Designing a minibinder for the copper chaperone PCu(A)C

The target is PCu(A)C, a copper chaperone from Betaproteobacteria; the sequence used here may cover only one domain. The site is a surface of beta strands, rich in methionine and alanine, with charged side chains and adjoining loops.

Target sequence: MKIFRSLCFTLFFVLAACAQADNDITINDAWARATAPGQKVAAAYMNLSSKQGAALIRAECDLAGSVEIHSMTMENDVMKMRMLEELALPAGKTVSLAPGGFHLMLFNLKQPLDAGKEAKFTLHFRTDAGEEKSIDVTMPIKTSAN

Starting minibinder, 79 residues: QQNNDEQELKQIIIQILEEIKEILEAIQLIIMKLIEYYEKREKNNKKARKIVKQLKFIWMMLLDIKDEIEKLIEEIKSQ

All structures and binding outcomes described here are computational estimates, and none has been measured.

The binder meets the site with two helices. Helix 1 lies along the target's Ala36 to Val41 stretch, while helix 2 covers the strand surface and reaches target Arg33. Each candidate makes one or more substitutions in the running best, initially the starting design, and is compared with it.

1. The substitution p.Asp67Glu lengthens an acidic side chain on helix 2 that forms a salt bridge with target Arg33. The result is a large predicted loss. Glu67 keeps the bridge and rests against target Arg33 and Pro99, and binder Glu70 now pairs with Arg33 too. These contacts do not explain the loss, a reminder that added contacts need not improve a design.

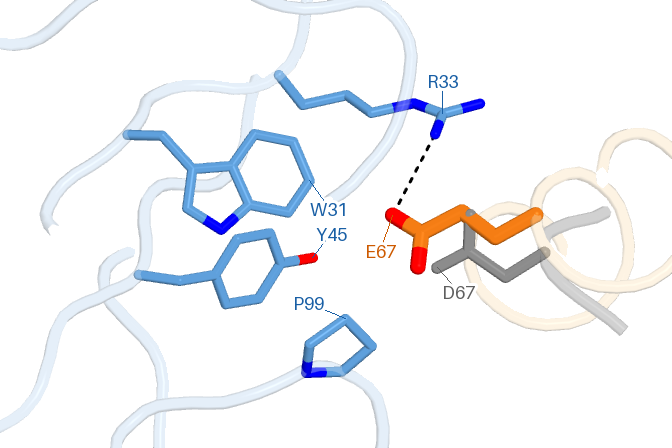
The substitution p.Asp67Glu near target Arg33 and Pro99, with the old side chain gray, the new one orange and target residues blue. These views use one predicted model apiece and draw its polar contacts as dashes; only those that persist from model to model count as bonds in the text.

2. Candidate p.Phe57Trp/p.Met60Ser alters two hydrophobic residues of helix 2. Phe57 lies against target Met72, Met79 and Met81, and Met60 against target Ala43, Met81, His103 and Met105. Predicted affinity falls sharply, and the binder can no longer be placed reliably on the target. The larger ring may crowd the methionines, or the small polar serine may leave a gap, but the two effects cannot be separated.

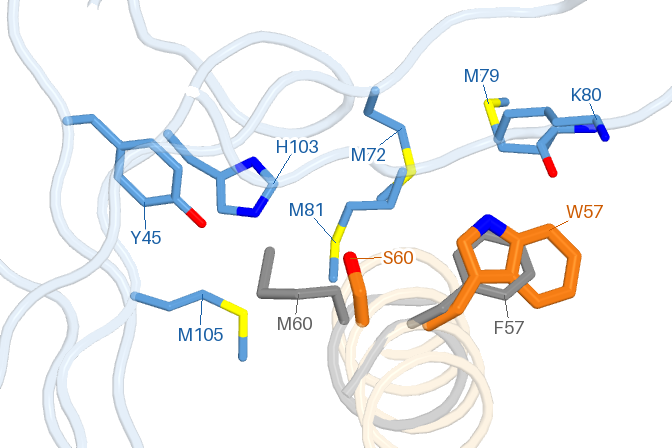
Candidate p.Phe57Trp/p.Met60Ser laid onto the earlier design's pose, with target Met72, Met79, Met81, His103 and Met105.

3. With p.Phe57Tyr, a hydroxyl is added to the ring that sits among target Met72, Met79 and Met81. This is predicted to be very damaging, and no dependable binding arrangement emerges. Burying a hydroxyl without a good hydrogen-bond partner is costly, which may be the difficulty in this nonpolar patch.

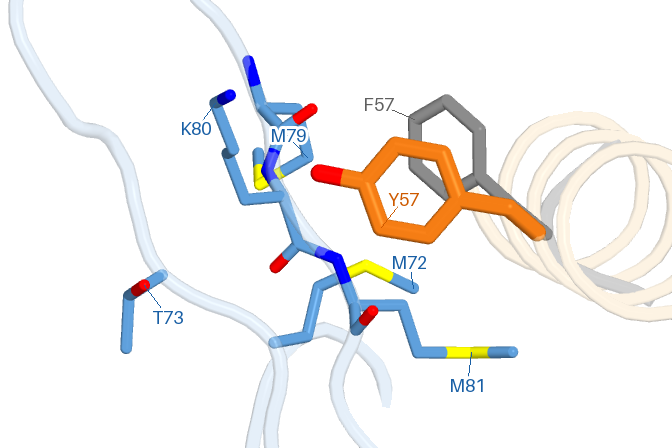
The substitution p.Phe57Tyr laid onto the earlier design's pose, beside target Met72, Met79 and Met81.

4. Next, p.Lys56Asp reverses a charge on helix 2, where lysine forms a salt bridge with target Glu68 and leans on target Phe107. The change is expected to reduce affinity greatly, and the binder's position becomes uncertain. Aspartate would plausibly repel Glu68, and it lacks the long hydrocarbon stem that lysine offers the aromatic ring.

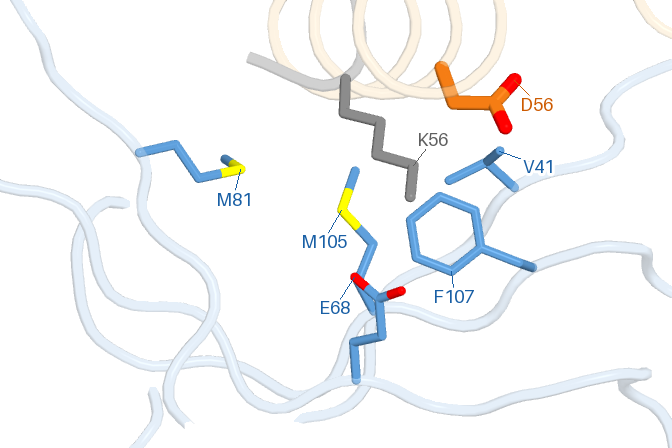
The substitution p.Lys56Asp with target Glu68, Met105 and Phe107.

5. Candidate p.Phe57Tyr/p.Asp67Asn puts tyrosine at the position facing the target's methionines and neutralizes the aspartate paired with target Arg33. It brings a large predicted loss, with no trustworthy model of the contacts. Tyrosine alone is enough for such a loss in candidate 3, so little can be learned here about asparagine.

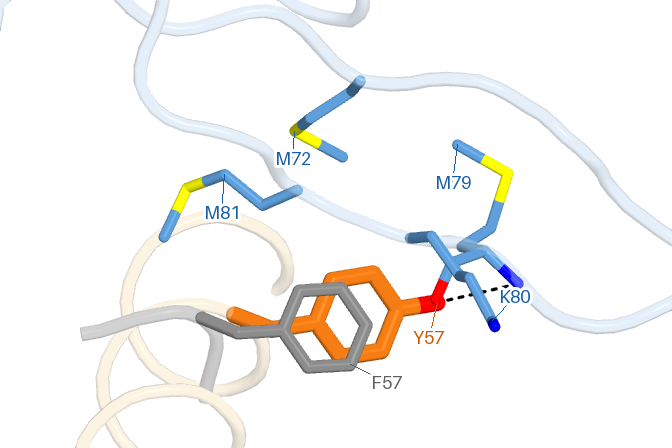
The p.Phe57Tyr substitution of this pair, near target Met72, Met79 and Met81.

6. In p.Asn45Ser/p.Leu63Glu, the first substitution affects a binder loop residue with no lasting target contact, and the second replaces a helix 2 leucine lying against target Arg33. The pair gives a predicted gain and becomes the running best. Glu63 still touches Arg33 and adds a salt bridge to it, while Ser45 stays out of the interface. Elsewhere, binder Lys56, Met60 and Asp67 pick up contacts with target Met105, Met72 and Pro99, respectively, and binder Trp59 loses its hydrogen bond to target Gln39. The new charge pair is the likeliest cause of the gain, although neither substitution is tested alone.

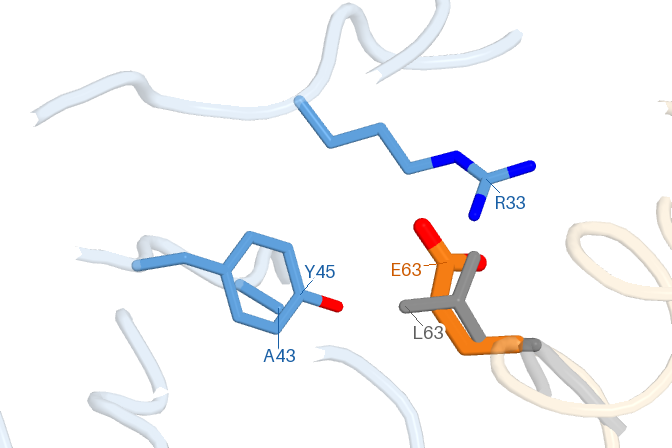
The substitution p.Leu63Glu with target Arg33, Ala43 and Tyr45.

7. Farther along helix 2, p.Glu74Asp shortens a residue that has no persistent contact with the target. It is predicted to be harmless, but offers no advantage and is not kept. Asp74 likewise finds no steady partner, which probably explains the indifference.

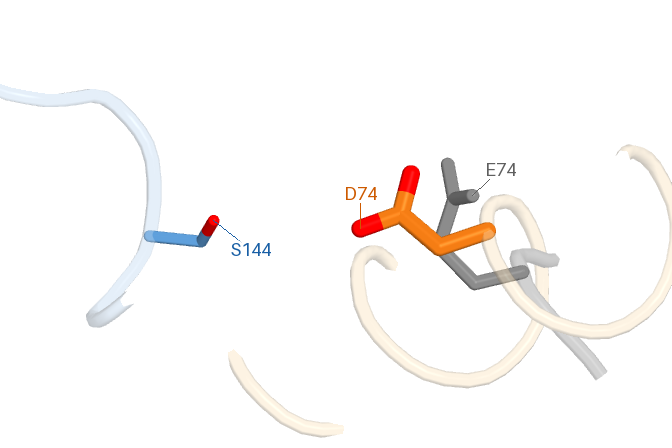
The substitution p.Glu74Asp with target Ser144.

8. The substitution p.Glu63Gln removes the charge from the glutamate bridged to target Arg33 while keeping nearly the same shape. Predicted affinity falls steeply, and the binder has no well-defined placement. This supports the inference that charge matters at position 63. Charge may not be the whole story, since the neutral leucine of the starting design does allow a defined interface.

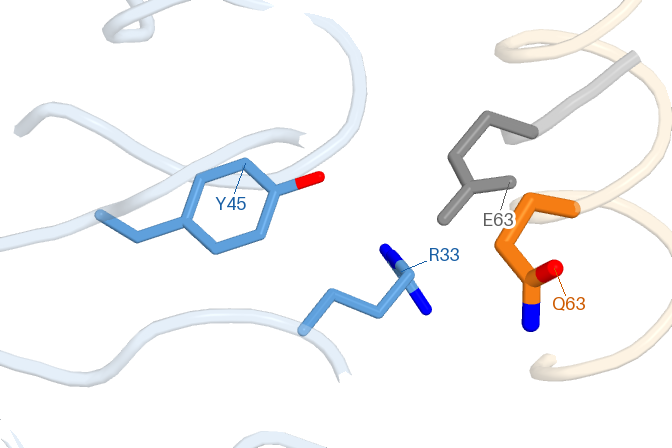
The substitution p.Glu63Gln beside target Arg33 and Tyr45.

9. On helix 1, p.Glu36Asp shortens a side chain that only grazes target Lys40. It is predicted to be harmful. Asp36 makes no steady contact, binder Lys56 leaves target Met105, and binder Trp59 regains its hydrogen bond to target Gln39. These small shifts give no clear explanation; weaker attraction to Lys40 and aspartate's lower preference for helices are both possibilities.

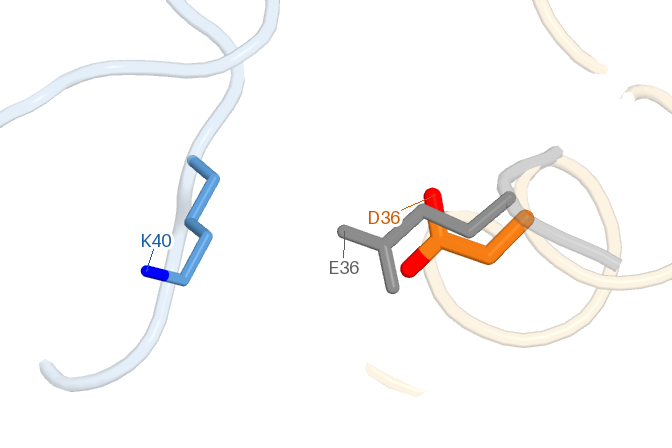
The substitution p.Glu36Asp with target Lys40.

10. Candidate p.Asp67Ser puts a small neutral residue where aspartate pairs with target Arg33 and touches target Pro99. Predicted affinity is essentially unchanged, and the running best stays. Ser67 hydrogen-bonds to Arg33 and still meets Pro99, while binder Lys56 loses contact with target Met105. With binder Glu63 and Glu70 already paired with the arginine, a charge at position 67 appears dispensable.

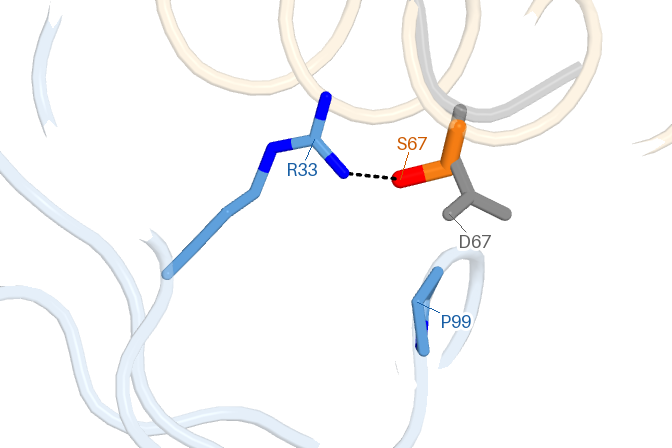
The substitution p.Asp67Ser near target Arg33 and Pro99.

11. With p.Lys56Met, an uncharged chain of similar size replaces the lysine that bridges to target Glu68 and touches target Met105 and Phe107. A large predicted loss follows, and the modelled complex is too uncertain to interpret. Methionine could supply much of lysine's nonpolar contact, so the missing positive charge is the likely cause.

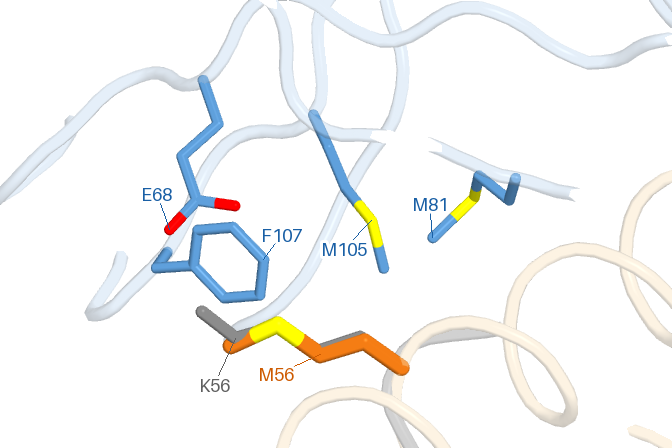
The substitution p.Lys56Met laid onto the earlier design's pose, with target Glu68, Met105 and Phe107.

12. Candidate p.Asp67Asn/p.Glu70Asp changes two helix 2 residues that each form a salt bridge with target Arg33. The pair is predicted to be tolerated, without a gain, and is not carried forward. Asn67 gives up its bridge but stays against target Pro99, Asp70 retains its bridge, and binder Lys56 again parts from target Met105. As in candidate 10, the remaining acids seem sufficient for the arginine.

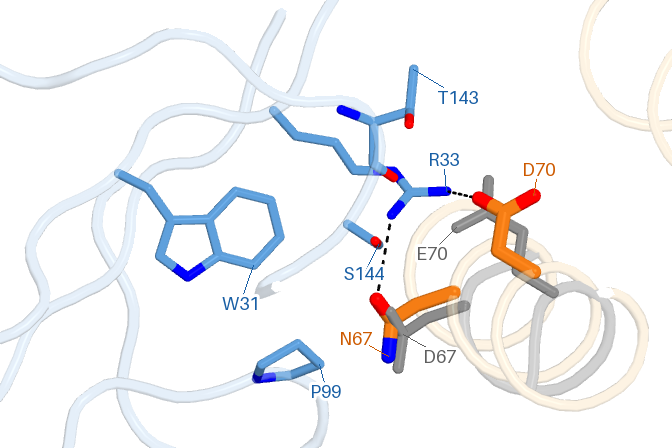
Candidate p.Asp67Asn/p.Glu70Asp with target Trp31, Arg33 and Pro99.

13. The substitution p.Phe57Met exchanges the ring lying against target Met72, Met79 and Met81 for a flexible nonpolar chain. It is expected to reduce affinity markedly. Met57 touches target Lys80 and Met81 but no longer reaches Met72 or Met79. Hydrophobicity alone seems insufficient; the broad face of phenylalanine probably spans this patch and interacts favorably with methionine sulfur.

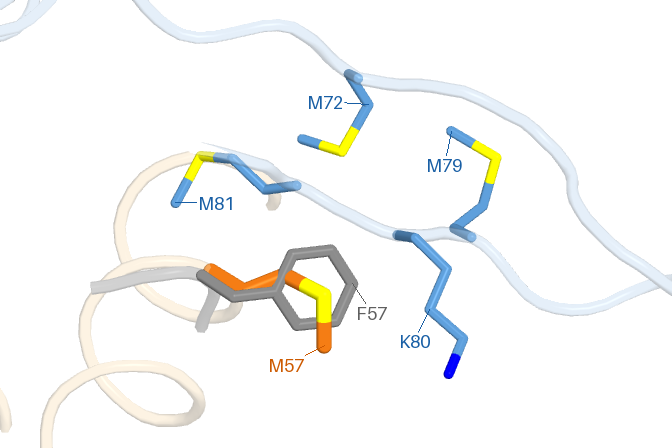
The substitution p.Phe57Met among target Met72, Met79, Lys80 and Met81.

14. Candidate p.Met32Ser/p.Lys56Leu changes both helices. Binder Met32 lies along target Gln39, Lys40 and Val41, and binder Lys56 engages target Glu68, Met105 and Phe107. The combination is predicted to be highly damaging. Ser32 touches Gln39 and hydrogen-bonds to the Lys40 backbone, while Leu56 keeps only Phe107. Other contacts rearrange, with binder Glu25 and Leu29 losing target Ala36 and Gln39, respectively. Loss of the Glu68 bridge would fit the other results at position 56, though reduced packing by serine may contribute.

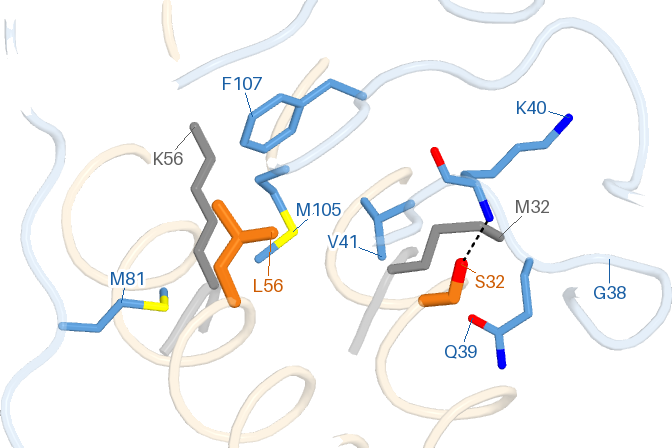
Candidate p.Met32Ser/p.Lys56Leu with target Gln39, Lys40, Val41, Met105 and Phe107.

15. In p.Met32Glu, an acid of similar length replaces the methionine lying along target Gln39, Lys40 and Val41. Predicted affinity rises, and this candidate becomes the running best. Glu32 preserves those contacts and adds a hydrogen bond to the Lys40 backbone. Binder Gln28 also gains a hydrogen bond to Gln39, while binder Trp59 loses contact with that residue. Glutamate probably suits this polar loop because it offers a hydrogen-bond acceptor without sacrificing reach.

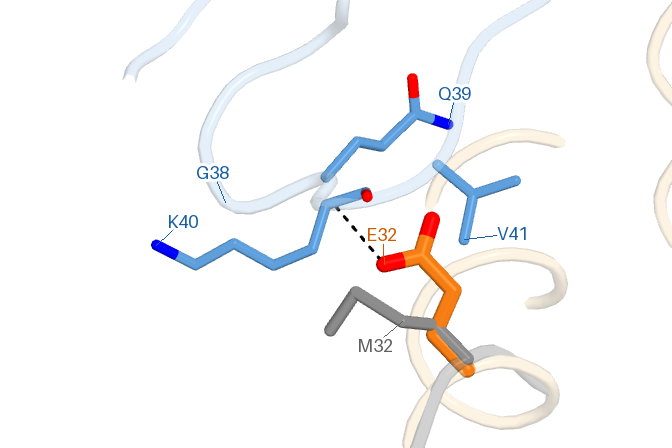
The substitution p.Met32Glu beside target Gly38, Gln39, Lys40 and Val41.

16. Candidate p.Glu32Thr/p.Phe57Ile places beta-branched residues where glutamate bonds to the target's Lys40 backbone and phenylalanine covers its methionine patch. The predicted loss is large. Thr32 retains its packing but hydrogen-bonds to target Gln39 instead, and Ile57 reaches only target Met81. Poorer coverage of the patch is the likelier cause, given candidate 13, but the effect of threonine is not isolated.

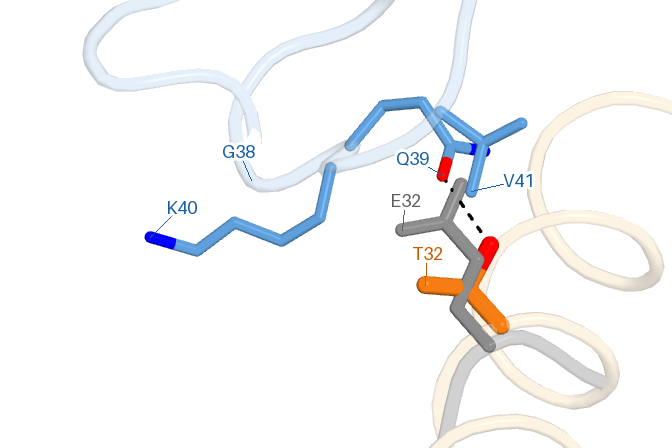
The p.Glu32Thr substitution of this pair, with target Gln39, Lys40 and Val41.

17. The substitution p.Asp67Ser returns, now alongside binder Glu32, again replacing the aspartate that contacts target Arg33 and Pro99. Predicted affinity holds about level, and the substitution is not adopted. Serine hydrogen-bonds to Arg33 and touches Pro99, while binder Lys66 comes near the similarly charged arginine without an evident net penalty. Once more, position 67 seems not to need its charge.

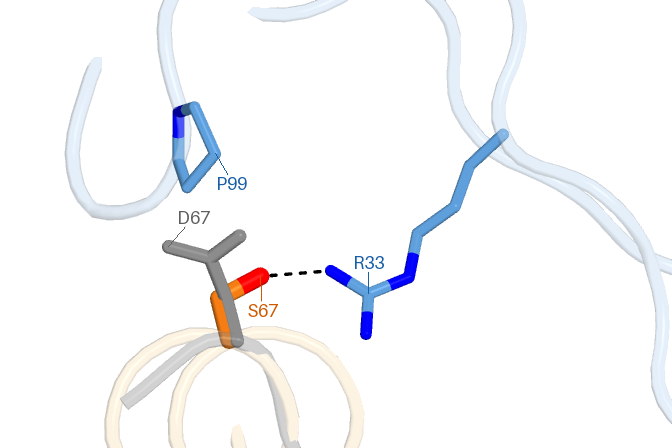
The substitution p.Asp67Ser with target Arg33 and Pro99.

18. The substitution p.Met60Pro introduces proline within helix 2, where methionine nestles among target Ala43, Met72, Met81, His103 and Met105. It is predicted to be severely harmful. Pro60 retains only His103 and Met105, and binder Phe57 and Asp67 lose target Met72 and Pro99, respectively. Proline is short and cannot donate a backbone hydrogen bond, so it probably both underfills the site and distorts the helix.

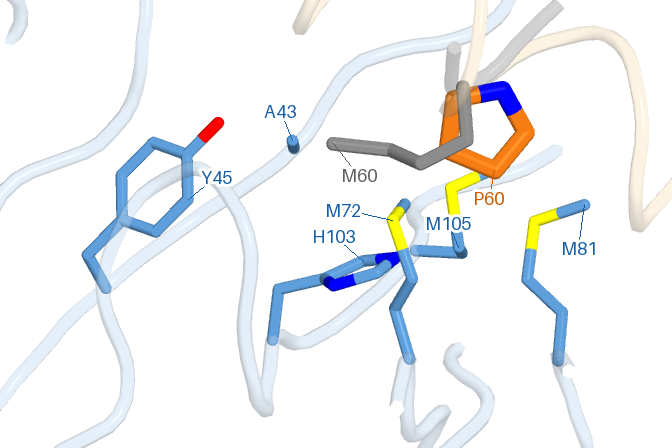
The substitution p.Met60Pro among target Ala43, Met72, Met81, His103 and Met105.

The best design overall is candidate 15, which carries p.Met32Glu/p.Asn45Ser/p.Leu63Glu and shows a large predicted gain over the start, with a confidently modelled interface.

Final sequence: QQNNDEQELKQIIIQILEEIKEILEAIQLIIEKLIEYYEKREKNSKKARKIVKQLKFIWMMLEDIKDEIEKLIEEIKSQ

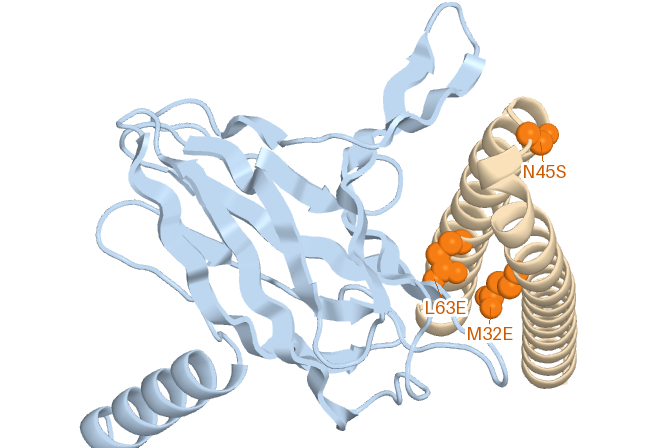
The whole final complex, with the target pale blue, the binder pale orange and the side chains of p.Met32Glu/p.Asn45Ser/p.Leu63Glu as orange spheres.

For this target, the predictions favor a hydrophobic center on helix 2 with complementary charges on either side. At the center, they favor phenylalanine at binder position 57, against target Met72, Met79 and Met81, and a long nonpolar chain such as methionine at 60, reaching target Ala43, His103 and Met105. On the flanks, they favor lysine at 56 for target Glu68 and glutamate at 63 for target Arg33. On helix 1, glutamate is preferred at 32, where it both lies along the target loop and bonds to its backbone. Binder Glu25, Gln28, Leu29, Trp59 and Asp64 also form part of the modelled interface, but their preferences are untested.

The predictions argue against replacing Phe57, even with tyrosine, removing the charge at 56 or 63, putting proline at 60, or shortening Glu36 to aspartate. There is more freedom toward the end of helix 2. Position 74 accepts aspartate, and with Glu63 present, position 67 accepts serine, or asparagine together with Asp70, although glutamate at 67 is strongly disfavored in the starting design.